A tyrosine on a loop, close to a phenylalanine and an aspartate, marked the site addressed on this target, a putative bacterial toxin of the PIN family from a toxin-antitoxin system. The binder was a helical minibinder of 92 residues. All structures and binding changes described here were predicted by computation, not observed in experiments.

Target sequence: MSGLQFSPLLITPDTNVLVSGGTISPGAPSQIIDVWREGRLDFALSPPILNEVGDVLSRPYFKNRVGWSDKTIAKYVNELKEGSYIFPGTTSISVTFDPDDNMLFSTAIEAGVSYIVSGDLKHVVPIREFEGIKVVSPSEFVSKVLRINKST

Starting binder sequence: MDPHVFQVYQDATEMYSQFLKIFDEDPERLFGKFGDDKIKIGDNYKELMKLIEDAKKDDTAENRQKVFRQYKKFKIALFKFFNKYEEDEKKQ

Predicted complex (target, then binder):
């Protein structure tokens, strides 16, 4: 991989950022998805994260609120898969007792990302840093890293 | 020309040069295994260069966005190739 240059800003967003940002929920998650769709931000994801996104969006509660068909859900998950750098997400680590958090960090470590962006302000964001990877909230990432203005 | 588009041009040209050099080292074996990848990545690169030229001639937000989206496709195609290539090299 020496001599091959990628975008300097590679991140792993958590499942909640991907779900919230992909639907009609305005806010920092949707801004992150927009910048990624524009080709100005790179994602490192994994099959476990992609499966969880599909699972969450398929739950009756989310289907009823969001109104996405199974076809629309599959199209969005495929957009994430085809537009992202895919890593196995299977490296054995134990950063929290929650397996879903550990798969997030496994993906990020395998990819060597600069940031994990997580909506979990109680359990994930307080970690702040893990093995050189910064852990931030979506609003922190948008305002401090992407530097998108929130003024009206 | 937008400075970010110019940076894409520089980085993509270097990436493509590095990619082509791989095929110079063992052309018959690598083209046999990865010829489809070479064609796909070459086509992605050609389209990217066309879009960069379009954005140079007519620097609009729409033309810049076409560059960035195509650059992402090009980078992802290279990433997929390098994963397969590195796995193949471990077996040599």
């Amino acid at each position: 991989m020496s001599g091959l240059q990628f975008s300097p800003l590679l991140i792993t967003p958590d499942t909640n950022v991907l779900v919230s940002g992909g639907t009609i929920s305005p806010g920092a998650p949707s801004q992150i998805i927009d910048v990624w769709r524009e080709g100005r931000l790179d994602f490192a994801l994994s099959p476990p994260i992609l499966n969880e996104v599909g699972d969450v969006l398929s739950r009756p509660y989310f289907k009823n609120r969001v109104g996405w068909s199974d076809k629309t859900i599959a199209k969005y998950v495929n957009e994430l898969k085809e537009g992202s750098y895919i890593f196995p997400g299977t490296t054995s680590i134990s950063v929290t007792f929650d397996p879903d958090d550990n798969m997030l960090f496994s993906t990020a470590i395998e990819a060597g990302v600069s940031y994990i962006v997580s909506g979990d302000l109680k359990h994930v964001v307080p970690i702040r840093e893990f093995e050189g990877i910064k852990v931030v909230s979506p609003s922190e990432f948008v305002s401090k890293v992407l530097r998108i203005n929130k003024s009206t | 020309m937008d400075p970010h588009v110019f940076q894409v041009y520089q980085d993509a040209t270097e990436m493509y040069s590095q990619f082509l050099k791989i095929f110079d080292e063992d052309p018959e074996r690598l083209f046999g295994k990865f010829g489809d990848d070479k064609i796909k990545i070459g086509d992605n690169y050609k389209e990217l260069m066309k879009l960069i030229e379009d954005a140079k001639k007519d620097d609009t937000a729409e033309n810049r966005q076409k560059v960035f989206r195509q650059y992402k496709k090009f980078k992802i195609a290279l990433f997929k190739f390098f994963n397969k290539y590195e796995e193949d090299e471990k077996k040599q």

The binder's third helix supplied most of the starting interface. Its Ile76 lay against target Gly83, Ser84 and Tyr85, and its Phe79 against Tyr85 and Phe87. Binder Lys75 and Lys80 formed salt bridges with target Asp42 and Glu82, respectively. Binder Lys72 hydrogen-bonded to the backbone of target Trp36, while binder Phe68 rested on Gly39 and Arg40. Target Leu4 met binder Phe82 and, from the first helix, Met15.

Each mutation was made in the best binder so far, called the working design, and judged against it.

## Isoleucine 76 to valine

Predicted binding for the isoleucine 76 to valine design seemed far weaker than for the starting one. Valine keeps the branched shape but is one carbon shorter, so it may have fallen short of target Gly83, Ser84 and Tyr85. No reliable bound arrangement emerged to confirm this.

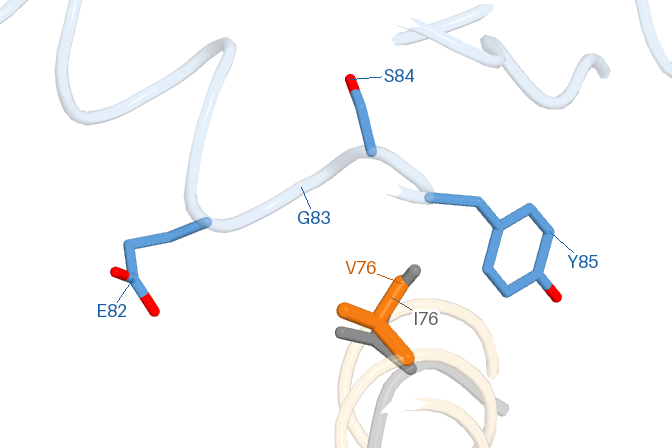
Isoleucine 76 (gray) to valine (orange), with target Glu82, Gly83, Ser84 and Tyr85 in blue. Dashes in these pictures mark polar contacts in a single prediction; the text goes by what most predictions agree on, which may be fewer bonds.

## Phenylalanine 79 to tyrosine

Changing phenylalanine 79 to tyrosine pushed predicted binding downward. The original ring touched target Tyr85 and Phe87, and an added hydroxyl can be costly to bury without a hydrogen-bond partner. That explanation remained an inference, because the new design could not be placed with confidence.

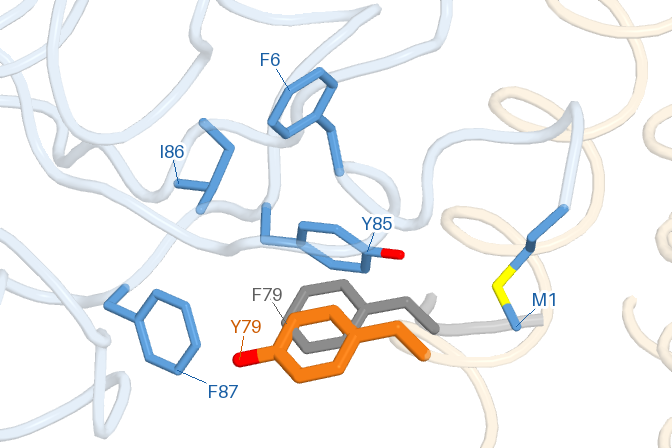
Phenylalanine 79 to tyrosine, with target residues including Tyr85, Ile86 and Phe87.

## Lysine 75 to tyrosine

The lysine 75 to tyrosine design was expected to bind far more weakly than the working design. Its position on the target was uncertain, but a neutral ring could not have replaced lysine's salt bridge to target Asp42.

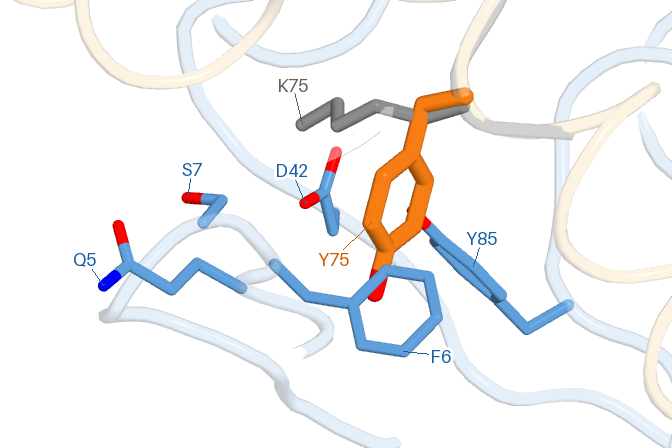
Lysine 75 to tyrosine, laid onto the earlier design's pose, with target Phe6, Ser7, Asp42 and Tyr85.

## Methionine 15 to phenylalanine

In modelled binding, the methionine 15 to phenylalanine design was essentially unchanged. Methionine had touched target Leu4, whereas the ring found no lasting partner, which suggested that this contact contributed little. The starting sequence remained the working design.

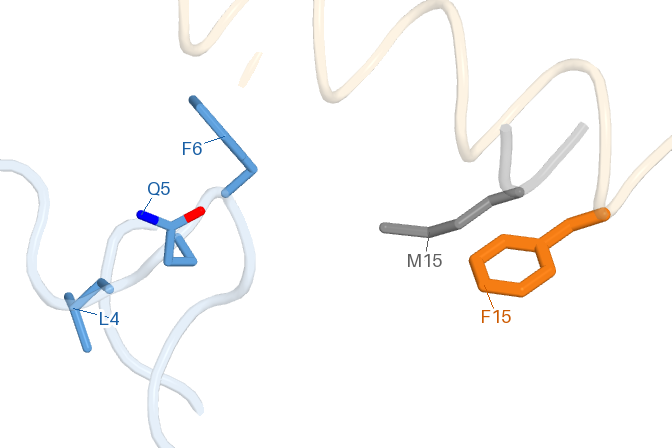
Methionine 15 to phenylalanine, with target Leu4, Gln5 and Phe6.

## Lysine 75 to arginine

The computed effect of lysine 75 to arginine on binding was positive. Arginine kept the salt bridge to target Asp42 and added a hydrogen bond to the backbone of target Gly39. Its guanidinium group can donate hydrogen bonds in several directions, which probably let it serve both partners.

Nearby, binder Lys72 settled against target Trp36 and Gly39, while binder Phe68 lost touch with Gly39. The mutation was carried forward.

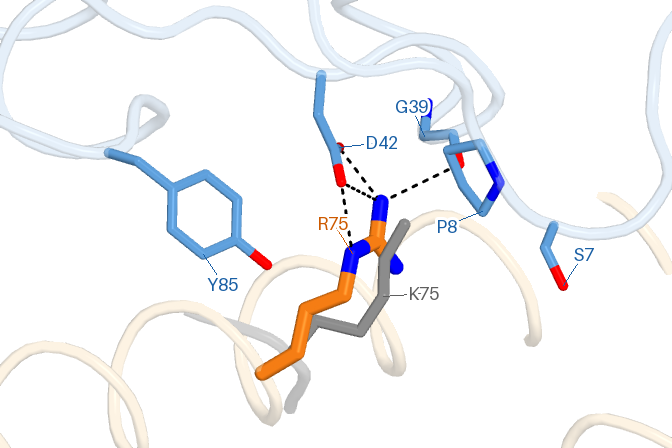
Lysine 75 to arginine, with target Pro8, Gly39, Asp42 and Tyr85.

## Lysine 72 to arginine

With lysine 72 to arginine applied, predicted binding was reduced. Arginine still lay against target Trp36 and hydrogen-bonded to its backbone, but lost lysine's contacts with target Gly39 and Gly83. The broader tip perhaps fitted less well beside these glycines. A swap that suited one position thus did not transfer to another a helical turn away, and Lys72 stayed.

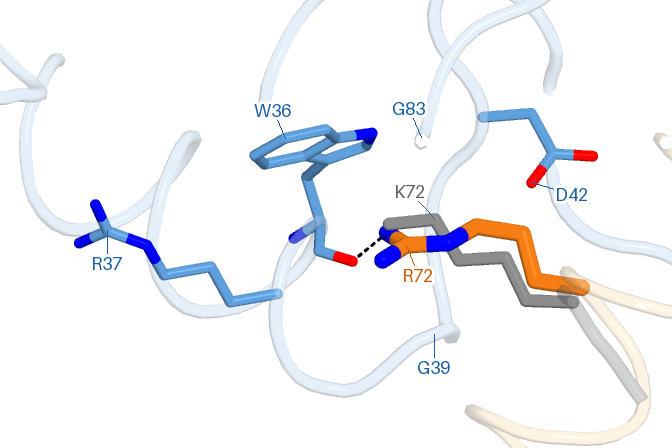
Lysine 72 to arginine, with target Trp36, Gly39, Asp42 and Gly83.

## Arginine 75 to asparagine

Modelled binding for the arginine 75 to asparagine design seemed much weaker than for the working design, and no dependable complex was found. Short and uncharged, asparagine was unlikely to span target Asp42 and the Gly39 backbone as arginine had.

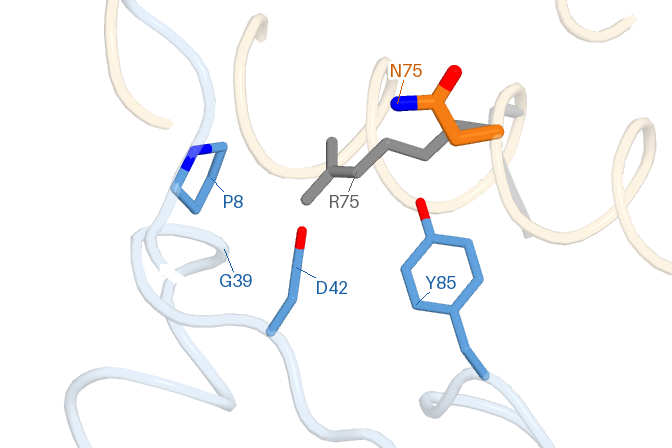
Arginine 75 to asparagine, with target Pro8, Gly39, Asp42 and Tyr85.

## Lysine 80 to asparagine

Changing lysine 80 to asparagine drove computed binding sharply downward. The salt bridge to target Glu82 gave way to hydrogen bonds with the backbone of target Ser84 and Ile86, plus packing against Ile86.

The binder also shifted. Its Lys72 gained a salt bridge to target Asp42 and a hydrogen bond to the Leu41 backbone, but stopped packing against Trp36. Binder Phe68 and Arg69 lost their respective contacts with target Arg40 and Glu38. The new bonds apparently did not repay these losses, and Lys80 was retained.

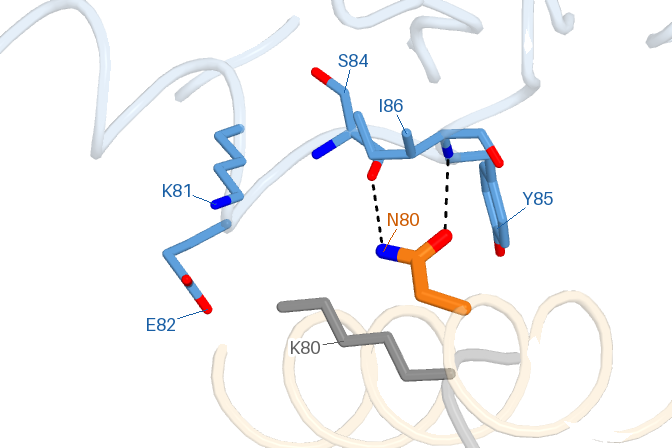
Lysine 80 to asparagine, with target Glu82, Ser84, Tyr85 and Ile86.

## Glutamine 7 to tryptophan

The glutamine 7 to tryptophan design was predicted to bind more strongly than the working design. Glutamine, on the first helix, had only grazed target Phe6, whereas the large indole lay against both Phe6 and Ser7. Binder Pro3 also met Phe6, and binder His4 hydrogen-bonded to its backbone. The gain plausibly came from extending the interface along this target loop. Trp7 joined Arg75 in the working design.

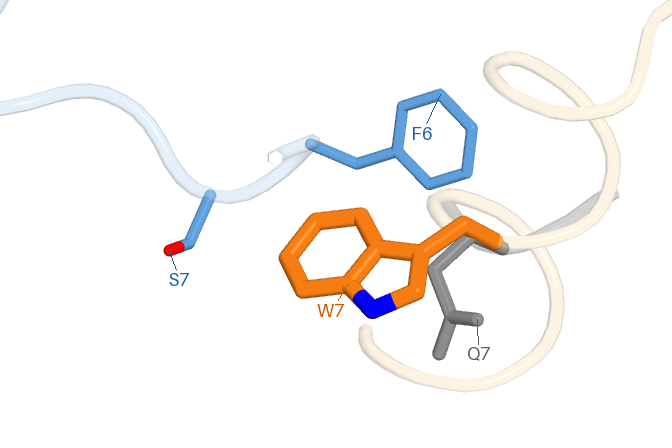
Glutamine 7 to tryptophan, with target Phe6 and Ser7.

## Phenylalanine 68 to histidine

In predicted binding, the phenylalanine 68 to histidine design was improved. Histidine preserved the contact with target Arg40 and added a hydrogen bond to it. An unprotonated ring nitrogen can accept such a bond, which phenylalanine cannot do, and this likely outweighed the loss of contact between binder Pro3 and target Phe6. His68 was carried forward.

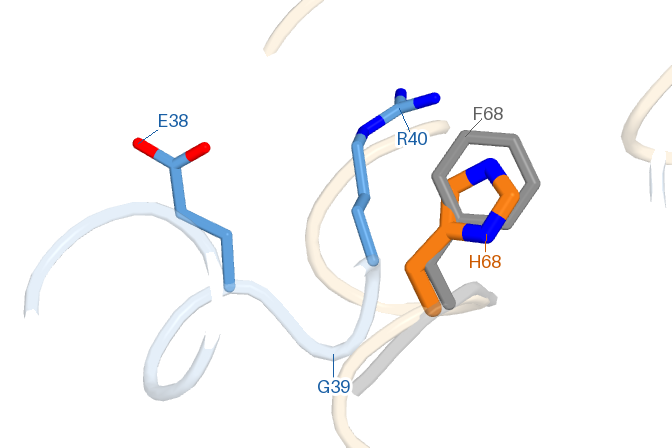
Phenylalanine 68 to histidine, with target Glu38, Gly39 and Arg40.

## Phenylalanine 79 to valine

The modelled effect of phenylalanine 79 to valine on binding was strongly negative. Valine still touched target Tyr85 but no longer reached Phe87. Being hydrophobic was apparently insufficient without the size to cover both rings.

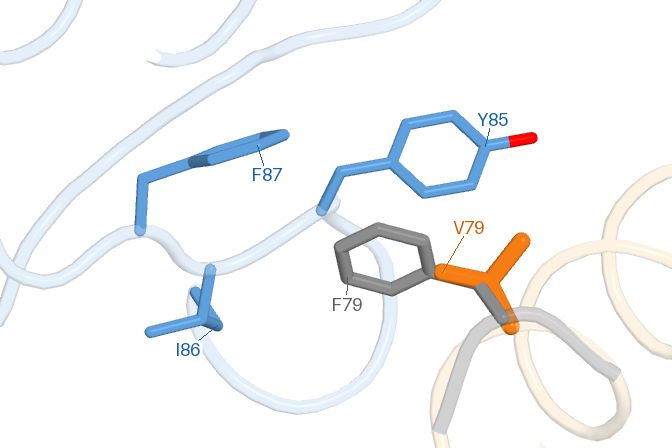
Phenylalanine 79 to valine, with target Tyr85, Ile86 and Phe87.

## Phenylalanine 79 to lysine

With phenylalanine 79 to lysine applied, expected binding was greatly reduced. The complex was too uncertain to interpret, but a flexible, charged side chain was presumably a poor substitute for a flat, nonpolar ring beside target Tyr85 and Phe87. The working design kept Phe79.

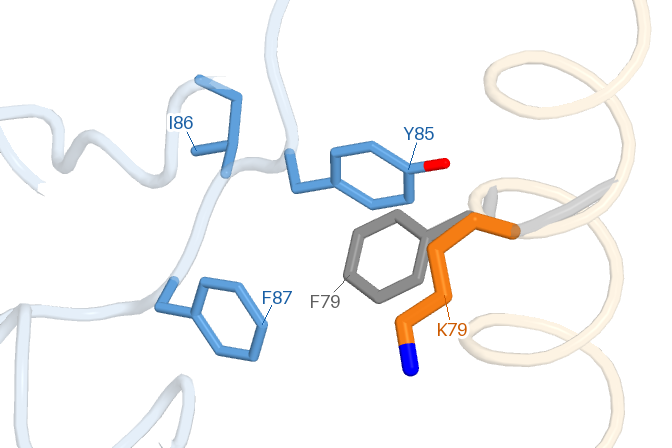
Phenylalanine 79 to lysine, laid onto the earlier design's pose, with target Tyr85, Ile86 and Phe87.

## Isoleucine 76 to leucine

Computed binding for the isoleucine 76 to leucine design seemed about level with the working design. Leucine covered the same target residues, Gly83, Ser84 and Tyr85. Set beside the valine result, this suggested that size mattered more here than the position of the branch.

Binder Tyr71 and Arg75 gained contact with target Pro8, and binder Lys80 hydrogen-bonded to the backbone of target Glu82. These additions brought no evident benefit, and Ile76 stayed.

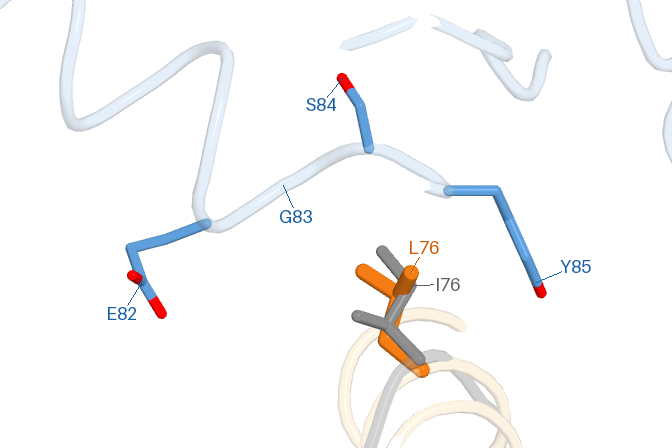
Isoleucine 76 to leucine, with target Glu82, Gly83, Ser84 and Tyr85.

## Arginine 75 to threonine

The arginine 75 to threonine design was expected to show far weaker binding than the working design. By this stage arginine hydrogen-bonded to target Tyr85 as well as engaging Asp42 and the Gly39 backbone. Threonine gave no trustworthy placement. Like tyrosine and asparagine it lacked a positive charge, which pointed to the salt bridge as the common loss.

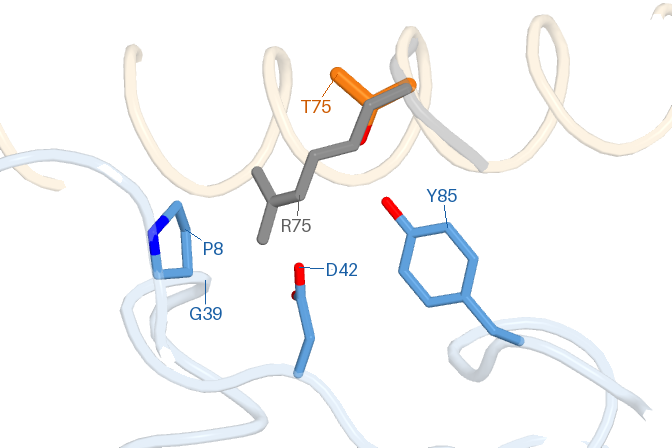
Arginine 75 to threonine, laid onto the earlier design's pose, with target Pro8, Gly39, Asp42 and Tyr85.

## Tryptophan 7 to arginine

In modelled binding, the tryptophan 7 to arginine design was impaired. Arginine made no persistent contact where the indole had covered target Phe6 and Ser7, and binder His4 lost both its packing and its hydrogen bond with Phe6. A new contact between binder Arg75 and target Pro8 did not compensate. The broad ring had probably helped seat its neighbour too, and Trp7 was kept.

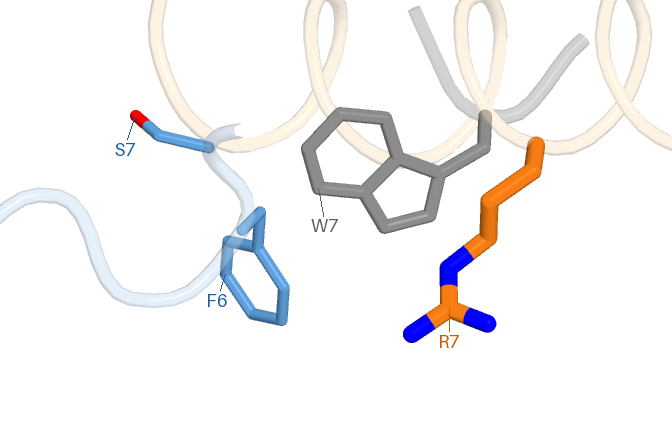
Tryptophan 7 to arginine, with target Phe6 and Ser7.

## The resulting design and the target's preferences

The best design combined glutamine 7 to tryptophan, phenylalanine 68 to histidine and lysine 75 to arginine. It was predicted to bind far better than the starting design, with a confidently modelled interface.

Final binder sequence: MDPHVFWVYQDATEMYSQFLKIFDEDPERLFGKFGDDKIKIGDNYKELMKLIEDAKKDDTAENRQKVHRQYKKFRIALFKFFNKYEEDEKKQ

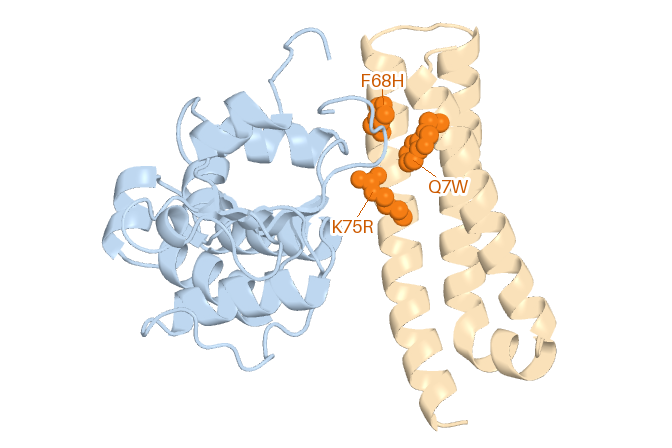
The whole final complex, with the target in pale blue, the binder in pale orange and the side chains that differ from the start as orange spheres.

Along the binder's third helix, the predictions favored a nonpolar centre flanked by positive charges. The centre called for phenylalanine at 79 against target Tyr85 and Phe87, and isoleucine or leucine at 76 over target Gly83 to Tyr85. The preferred charges were arginine at 75 for target Asp42, lysine at 80 for target Glu82, and lysine at 72 beside target Trp36. Farther out, the predictions favored histidine at 68 to hydrogen-bond with target Arg40, and tryptophan at 7 to cover target Phe6 and Ser7.

The choices to avoid, by the same predictions, were neutral replacements at binder positions 75 and 80, a shorter side chain at 76, a small, charged or hydroxyl-bearing one at 79, and arginine at 7 or 72.